An arginine on a strand gives this site its character: in the starting model, two aspartates and a leucine from the binder all converge on it. The target is a DUF4625 domain-containing protein from Bacteroidales, and the binder is a minibinder of 72 residues. Everything here, structures and rankings alike, is computed, and no binding has been measured. "Ranks higher" and "ranks lower" therefore always refer to predicted binding.

Target sequence: MRAYVFILMAITGTMLMSCHDTTEGYLKTDSARYVPDTMEIRLQLDETLDAYRMHNMAPWVSPKLQGVIGTSPIEFEVVEVEATEGGNAELFRHLVNVRGGGRMEFPLISDITPGRYRVSLRVFNEGYSHIVKDVFTFIVK

Starting binder sequence: DEFEELFESFLDSLTPEELEEIRNRQPVFYDALMEAYLKQVGKNLTEEEYDEALDKFDERYIKLYEKYLESQ

Computed backbone of the complex, before any changes:
């Protein structure tokens, strides 16, 4: 009677050990890039160039980030914004959002000041996290 | 295809000097193509339709741009 108690404990223990190490994800960002990797934000909207944005009150939007390969889900967040003199990096970081696929959005109308704003992203999934430094530049003018 | 015509028309408008600086002009061209494309796709898109349009544009633009770079 006591012998099969040990057998049950061994079986249970073996099952627990085999469930914890069998899955290994990955995340590669060494080829990560935007195409294009810059965009302009016009503080004074142009009736010709920005007609669609003005009609729909649409935000400024970046392309999706290319060259990220890994196990899903893959998530994106802004981790650093650097600005040229006269820029407000803290405000820009507060206002910029990133959505699925690394598509960034910036409000159509804001109090942001002219300057070049370089963005670094964190790209991550369950098991991995990488920083992609200076991957995109917004040119506010 | 109207999208390919827009892309080719932009390239034809560049001087040899501007073609050498195509990376520095690509953001302006991308934005102008996006505007023209969205106008063609439609008026008063829902959020889902807008997101889908952006995704389709990115796919087509990237393929044409990469094809252009390979031909240089």
């Amino acid at each position: 009677m006591r012998a099969y108690v040990f057998i049950l404990m061994a079986i249970t223990g073996t099952m627990l050990m085999s469930c914890h190490d069998t899955t290994e994800g990955y995340l590669k960002t060494d080829s990560a890039r935007y195409v294009p990797d810059t965009m302009e934000i016009r503080l004074q909207l142009d009736e010709t160039l920005d007609a669609y944005r003005m009609h729909n009150m649409a935000p400024w939007v970046s392309p999706k980030l290319q060259g990220v390969i890994g196990t899903s889900p893959i998530e994106f967040e802004v981790v650093e914004v650097e600005a040229t003199e006269g820029g407000n990096a803290e405000l820009f970081r507060h206002l910029v959002n990133v959505r699925g696929g690394g598509r960034m959005e910036f409000p159509l109308i804001s109090d942001i000041t002219p300057g070049r704003y370089r963005v670094s992203l964190r790209v991550f999934n369950e098991g991995y996290s990488h920083i992609v430094k200076d991957v995109f530049t917004f040119i506010v003018k | 295809d109207e999208f390919e015509e827009l892309f080719e028309s932009f390239l034809d408008s560049l001087t040899p000097e501007e073609l050498e600086e195509i990376r520095n002009r690509q953001p302006v061209f991308y934005d102008a193509l996006m505007e023209a494309y969205l106008k063609q796709v439609g008026k008063n898109l829902t959020e889902e339709e807008y997101d889908e349009a952006l995704d389709k544009f990115d796919e087509r633009y990237i393929k044409l741009y990469e094809k252009y770079l390979e031909s240089q």

That arginine is the target's Arg103. The binder reaches it from helix 4, where Asp55 and Asp58 form salt bridges with it and Leu54 lies against it. Asp55 also pairs with the target's Lys64, and the binder's Asp51 pairs with the target's Arg99. Helix 3 covers the other side of the site. There the binder's Pro27 and Tyr30 meet the target's Pro36, Asp31 pairs with the target's Arg42 and Arg53, and Glu35 and Leu38 lie against the target's Tyr52. Helices 1 and 2 make no listed contact. Each step below is compared with the baseline, the best design so far, and a mutation is carried forward only when it ranks higher.

Step 1 is D31K, on helix 3. It ranks lower, so the baseline stays. Asp31 had salt bridges with the target's Arg42 and Arg53, with the target's acidic Asp50 close by. Lys31 pairs with Asp50 instead, but now sits near Arg42 with the same charge. The neighboring Glu35 also loses its hydrogen bonds to the backbone of the target's Ala51 and Tyr52. The likely reason is charge: a lysine gives up two arginine partners to gain one aspartate.

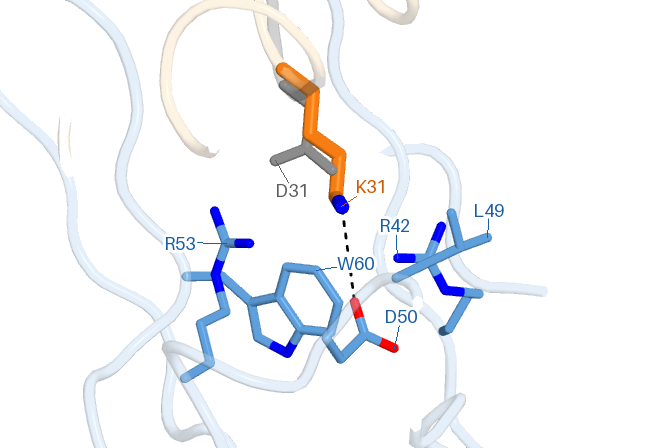
D31K on the binder, with the old side chain in gray, the new one in orange, and the target's Arg42, Asp50 and Arg53 among the residues in blue. Each close-up shows one of several predicted models, with close polar atoms joined by dashes; only those that persist from model to model count as bonds in the text.

Step 2 is L54T, on helix 4. This too ranks lower, and the baseline is unchanged. Leu54 lay against the target's Val61 and Arg103. Thr54 loses Val61 and keeps only a marginal touch on Arg103, while the binder's Ile62 picks up the target's Val35. Threonine is smaller and more polar than leucine, so it probably covers too little of this surface.

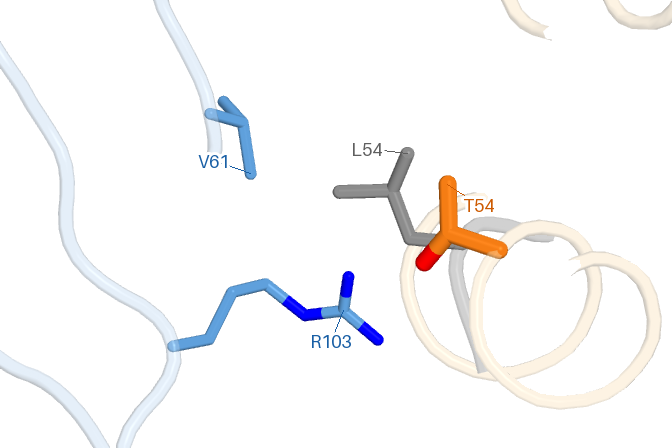
L54T on the binder, beside the target's Val61 and Arg103.

Step 3 is Q26W, near the start of helix 3. It ranks level with the baseline, which is kept. Gln26 rested on the target's Pro36, and Trp26, despite its much larger aromatic surface, holds no lasting contact with the target. Losing the Pro36 contact costs little in the prediction, which suggests that this position contributes modestly.

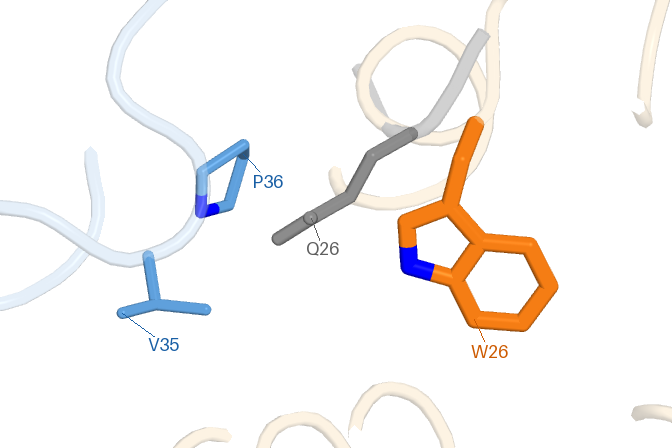
Q26W on the binder, near the target's Val35 and Pro36.

Step 4 is Y30F + L45Y, one mutation on helix 3 and one in the loop that follows it. The pair ranks far lower, and neither mutation is kept. Tyr30 had lain against the target's Pro36 and Pro63, while Leu45 only grazed the target's Tyr52. With both changed, the model no longer settles on a reliable placement, so the new contacts cannot be read. Y30F removes a hydroxyl and L45Y adds a bulky ring, but nothing here separates their effects.

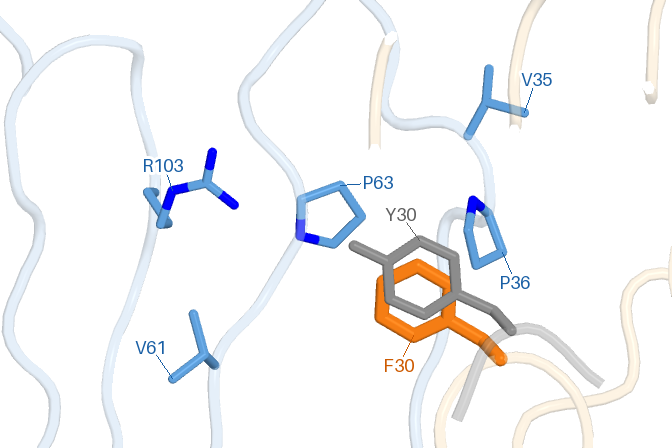
Y30F on the binder, with the target's Pro36 and Pro63 among the residues shown.

Step 5 is D31Q + E35D + K39R, all on helix 3. The trio ranks level, and the baseline stays as it was. Gln31 gives up the salt bridges but hydrogen-bonds to the target's Arg53 and to the backbone of Val61, and it touches Met39. Asp35 keeps hydrogen bonds to the target's backbone at Ala51 and Tyr52 and adds one at Arg53. Arg39 lies against Ala51 and Tyr52. A plausible reading is that polar contacts gained roughly replace the charge pairs lost, though three mutations at once leave their individual effects open.

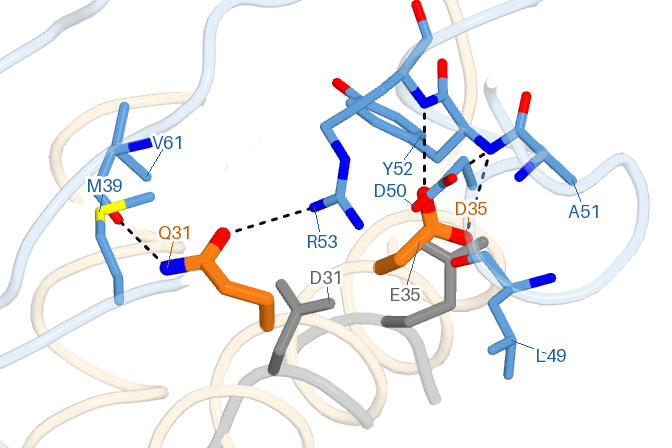
D31Q and E35D on the binder, with the target's Met39, Asp50, Tyr52 and Arg53 among the residues shown.

Step 6 is L54N, back on helix 4. It ranks lower, and Leu54 remains in the baseline. As with threonine, the contact with the target's Val61 disappears and only a marginal touch on Arg103 is left. The binder's Pro27 also loses the target's Pro36, although Ile62 gains Val35. Asparagine is polar and offers little greasy surface, which probably explains why it does no better than threonine here.

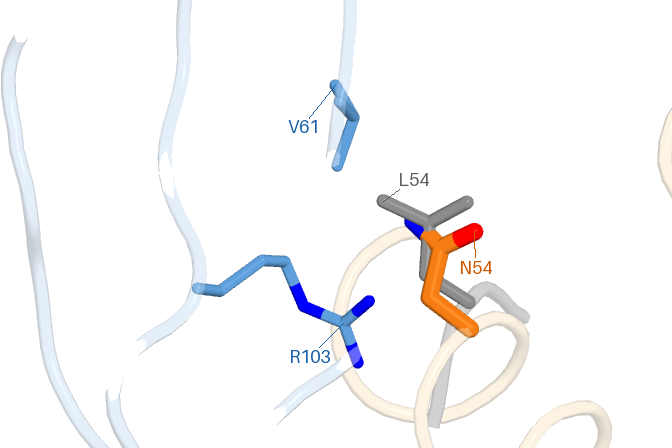
L54N on the binder, beside the target's Val61 and Arg103.

Step 7 is D51E + L54I, two mutations on helix 4. Together they rank level, so neither is carried forward. Glu51 keeps the salt bridge with the target's Arg99 but comes near the target's Glu105, which has the same charge. Ile54 loses Val61, just as threonine and asparagine did, yet it still lies firmly against Arg103, and its backbone hydrogen-bonds to that residue. Across the three substitutions, a firm hydrophobic contact with Arg103 seems to matter more than the one with Val61, although D51E clouds the comparison.

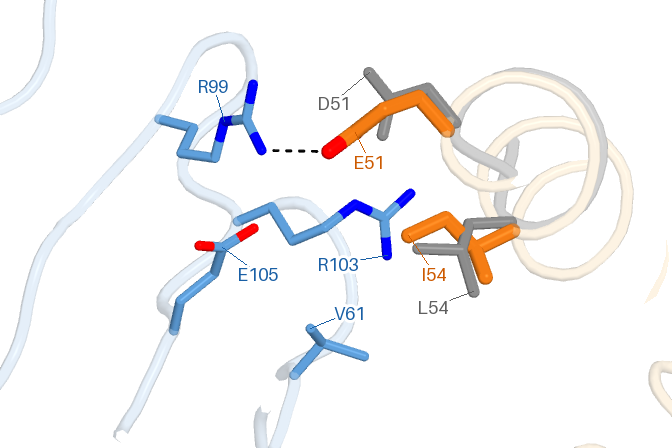
D51E and L54I on the binder, with the target's Val61, Arg99, Arg103 and Glu105.

Step 8 is R23M + L38Q, both on helix 3. The pair ranks far lower and is dropped. Arg23 made no lasting contact with the target, while Leu38 lay against the target's Tyr52. The model finds no dependable placement for the variant, so there are no new contacts to compare. Swapping a greasy leucine for a polar glutamine beside an aromatic ring is a reasonable suspect, but R23M was not tested apart from it.

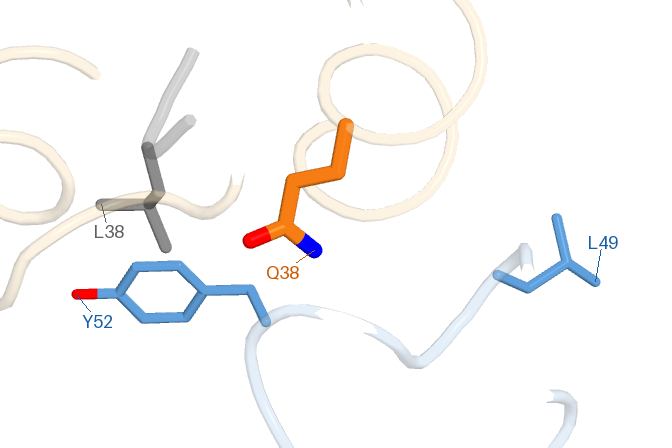
L38Q on the binder, with the variant laid onto the earlier design's pose near the target's Leu49 and Tyr52.

Step 9 is D55V + E66Q, both on helix 4. This combination ranks lower, and the baseline holds. Asp55 had salt bridges with the target's Lys64 and Arg103, whereas Val55 only brushes the two. Residue 66 makes no lasting contact with the target as either glutamate or glutamine. The contacts therefore point toward position 55, where an uncharged valine cannot pair with two basic residues, but the mutations were not separated.

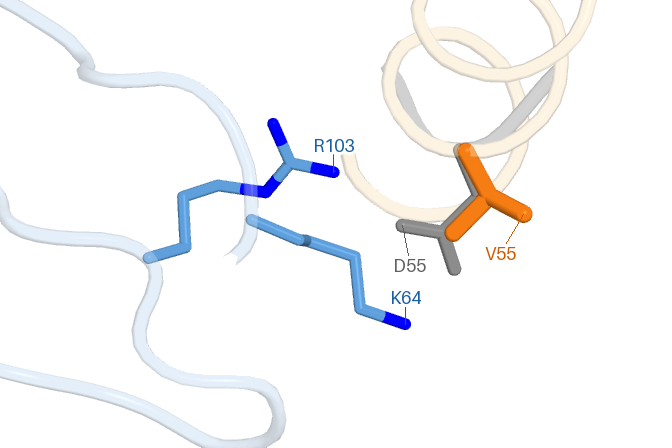
D55V on the binder, beside the target's Lys64 and Arg103.

Step 10 is E35Q, on helix 3. It ranks higher and becomes the new baseline. On paper Glu35 looked well placed, with hydrogen bonds to the target's backbone at Ala51 and Tyr52 and a contact with the Tyr52 ring. Gln35 gives those up and lies against the target's Arg53. Elsewhere, the binder's Val28 reaches the target's Glu40 and Asp31 reaches Met39. The tally of contacts does not clearly explain the gain; one possibility is that removing a negative charge helps in the neighborhood of the target's Asp50.

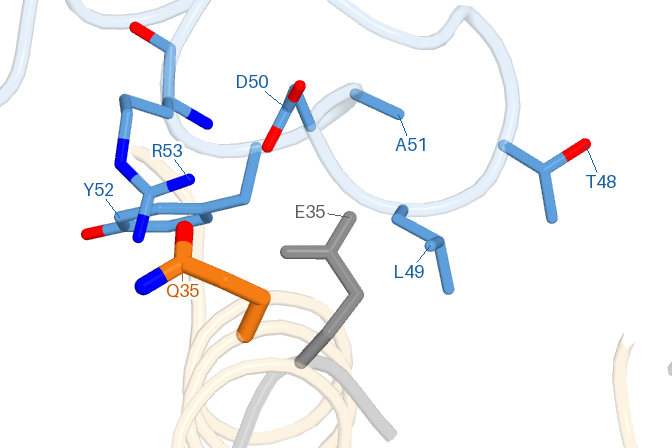
E35Q on the binder, with the target's Asp50, Ala51, Tyr52 and Arg53 among the residues shown.

Step 11 is Q26L + M34L + E70K, two mutations on helix 3 and one near the end of helix 4. The set ranks higher, and all three join the baseline. The direct contacts hardly account for it. Leu26 touches the target's Pro36 more lightly than Gln26 did, Leu34 grazes Val61 much as Met34 did, and residue 70 has no lasting contact before or after. The binder's Tyr65 does regain the target's Val35. Which mutation helps cannot be told from this step.

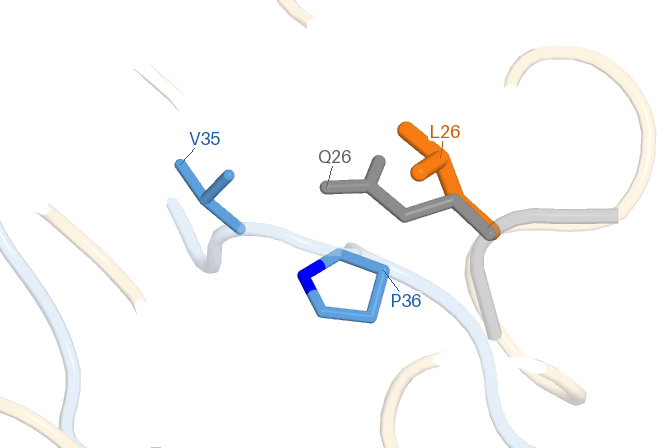
Q26L on the binder, beside the target's Val35 and Pro36.

Step 12 is L34M + L38P + E47Q, spread over helices 3 and 4. It ranks far lower, and the baseline keeps its leucines and its glutamate. Leu38 lay against the target's Tyr52, Leu34 grazed Val61, and Glu47 had no lasting contact. The variant has no trustworthy placement in the model. Proline tends to disrupt the middle of a helix, so L38P is the natural suspect, but the other two mutations came with it.

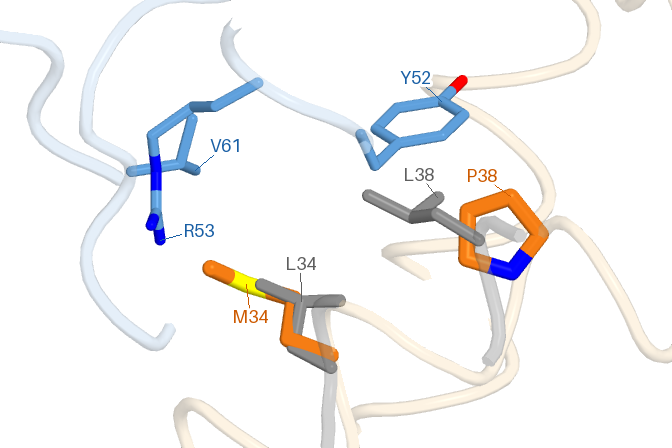
L34M and L38P on the binder, with the target's Tyr52, Arg53 and Val61.

Step 13 is D31E + L34A + L45F, two mutations on helix 3 and one in the loop after it. The outcome is again far lower, and nothing is kept. In the baseline, Asp31 pairs with the target's Arg53 and touches Met39, Leu34 grazes Val61, and Leu45 grazes Tyr52. The model cannot place the variant reliably, so the contacts give no explanation. The trio also leaves open which mutation is to blame.

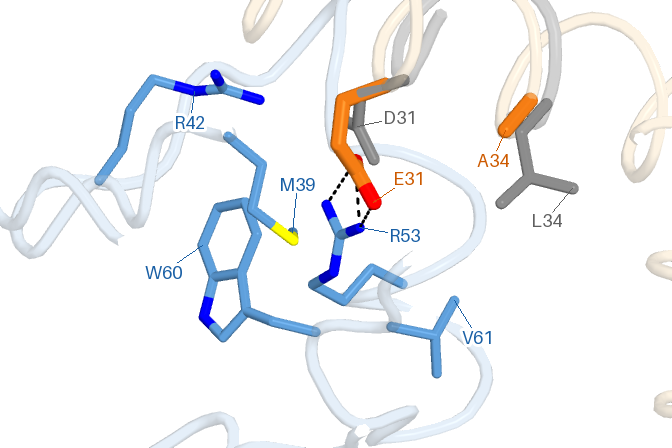
D31E and L34A on the binder, with the target's Met39, Arg53 and Val61 among the residues shown.

Step 14 is S9A + L19F + Q35N, one mutation on each of the first three helices. It ranks lower, and the baseline stands. Residues 9 and 19 make no lasting contact with the target in either version. Asn35 trades the contact with the target's Arg53 for a hydrogen bond to the backbone of Leu49, while Val28 loses Glu40 and Asp31 loses Met39. The shorter side chain of asparagine may not reach as well as glutamine, but S9A and L19F could also contribute through the binder's own fold.

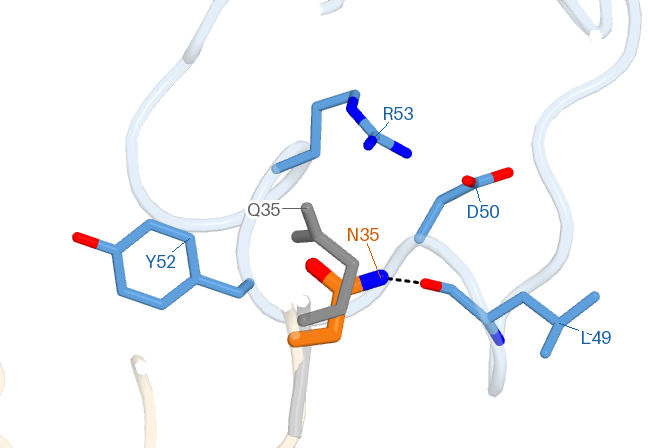
Q35N on the binder, with the target's Leu49, Tyr52 and Arg53 among the residues shown.

Step 15 is D31E, tried alone. It ranks level, and Asp31 is retained. Glu31 keeps the salt bridge with the target's Arg53 and still has Asp50 nearby, though it loses Met39. Some contacts shift around it: Val28 loses Glu40 and Gln35 loses Arg53, while Leu54 gains Val61 and Asn44 hydrogen-bonds to the target's His55. Preserving the negative charge probably preserves most of what matters here. The result also makes D31E an unlikely sole cause of the collapse in step 13.

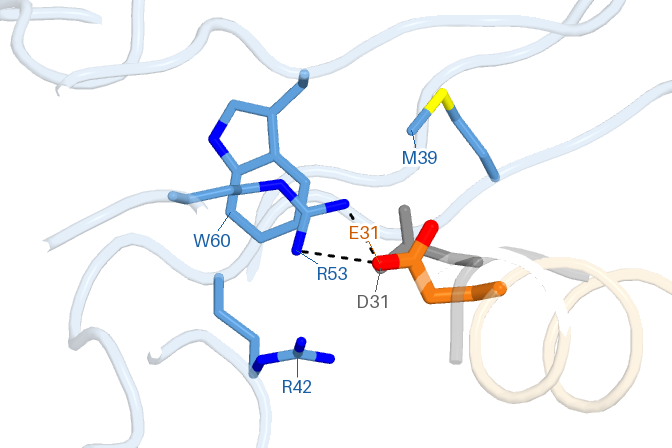
D31E on the binder, with the target's Met39, Arg42 and Arg53 among the residues shown.

Step 16 is L34F, on helix 3. It ranks higher, and Phe34 enters the baseline. Leu34 only skimmed the target's Val61, whereas Phe34 lies squarely against it. The binder's Asp55 also gains a contact with the target's Lys64. The larger aromatic side chain most likely fills space that leucine left partly open beside a hydrophobic valine.

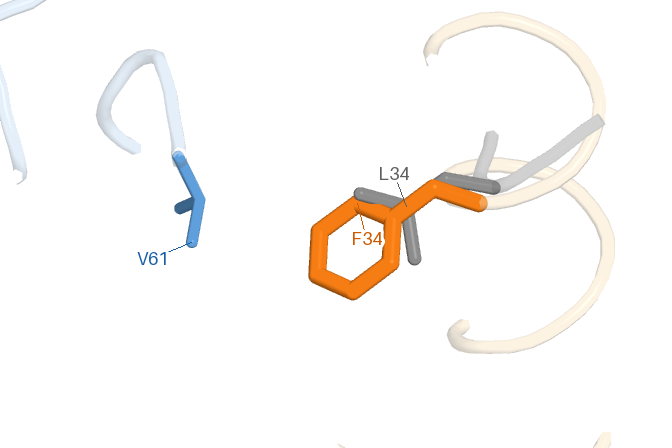
L34F on the binder, beside the target's Val61.

Step 17 is I62F, on helix 4. Made alone, it ranks far lower, and Ile62 stays. Ile62 lay against the target's Gln66, but Phe62 has no lasting contact with the target. Asp55 loses its contact with Lys64 too, while Pro27 recovers Pro36. Phenylalanine is bulkier than isoleucine and probably does not fit here, although the lost contacts seem modest for so large a drop.

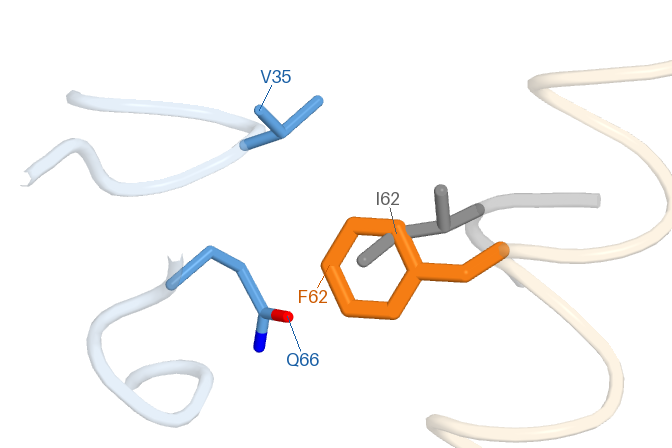
I62F on the binder, near the target's Val35 and Gln66.

Step 18 is D12K + N44G, one mutation on helix 1 and one in the loop between helices 3 and 4. The pair ranks higher, and both are carried forward. Neither residue has a lasting contact with the target before or after. Pro27 regains the target's Pro36, and the binder's Arg25 is no longer close to the target's Lys141, which has the same charge. Those shifts are small, so the contacts do not really explain the gain. Glycine often suits loops, but the two mutations cannot be told apart.

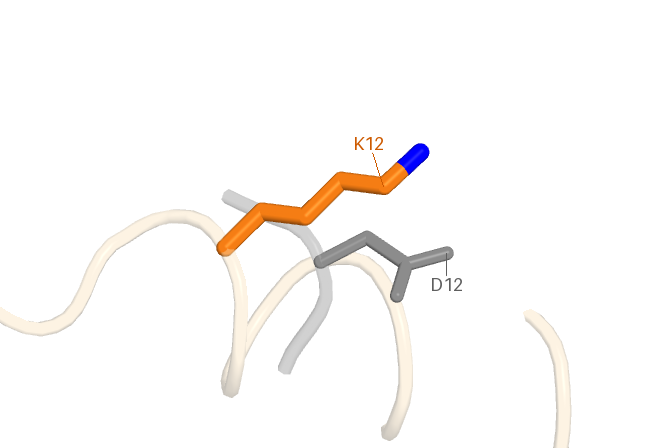
D12K on the binder, with the old binder laid onto the new pose and no target residue close enough to be drawn.

Step 19 is P27G + K39E, both on helix 3. This pair ranks far lower, and the baseline is left alone. Pro27 lay against the target's Pro36 and Thr38, and Gly27 hardly meets either. Glu39 still lies against Tyr52, as Lys39 did, but with its charge reversed. Arg23 gains Thr38, including a hydrogen bond from its backbone, and Asn24 gains Ile139. Glycine has no side chain to cover the proline, which may be part of the loss, but K39E may share in it.

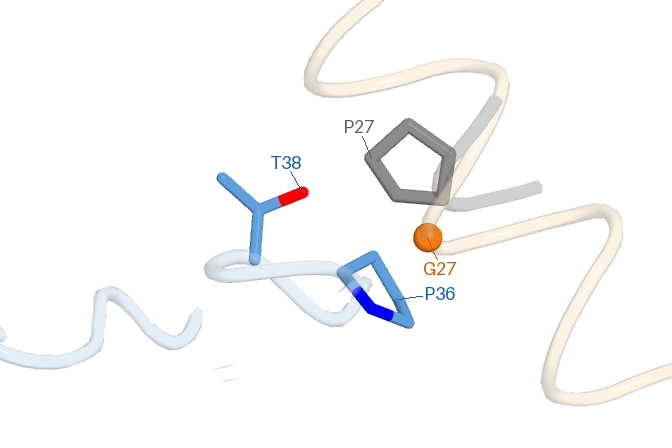
P27G on the binder, beside the target's Pro36 and Thr38.

The best design overall is the baseline set at step 18. It carries D12K, Q26L, M34F, E35Q, N44G and E70K relative to the start, and it ranks far higher than the starting design.

Best binder sequence: DEFEELFESFLKSLTPEELEEIRNRLPVFYDALFQAYLKQVGKGLTEEEYDEALDKFDERYIKLYEKYLKSQ

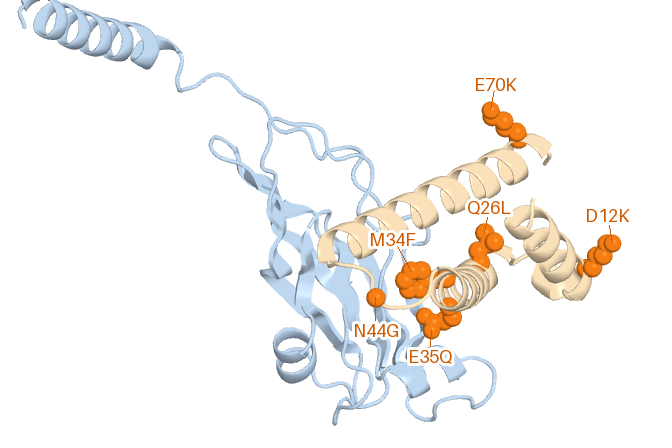
The whole final complex, with the target in pale blue, the binder in pale orange, and the side chains that differ from the start as orange spheres.

What this target wants, as far as the predictions favor anything, is a binder with acids on one helix and well-fitted hydrophobic side chains around them. On helix 4, the binder's Asp51, Asp55 and Asp58 face the target's Arg99, Lys64 and Arg103. Glutamate at 51 appears tolerable, while losing the acid at 55 looks costly, with the doubt that E66Q came along. Between them, position 54 favors a branched hydrophobic residue that stays on Arg103; the smaller or more polar threonine and asparagine both rank lower. Position 62 favors isoleucine over phenylalanine.

On helix 3, position 31 should be able to partner the target's Arg53. Aspartate and glutamate serve equally, glutamine may do so, and lysine should be avoided. Position 35 favors glutamine over glutamate, and probably over the shorter asparagine. Position 34 favors a phenylalanine against the target's Val61. Leucine at 38, against Tyr52, and proline at 27, against Pro36 and Thr38, are best left in place, since every combination that changed them ranks far lower, though neither was tested alone. The same caution applies to aromatic residues at 45, which appear only in combinations that fail.

Finally, not every gain comes from the contact surface. Changes at positions 12, 44 and 70 arrived in sets that rank higher without touching the target, so positions away from the interface deserve attention too, even when the contacts cannot say why.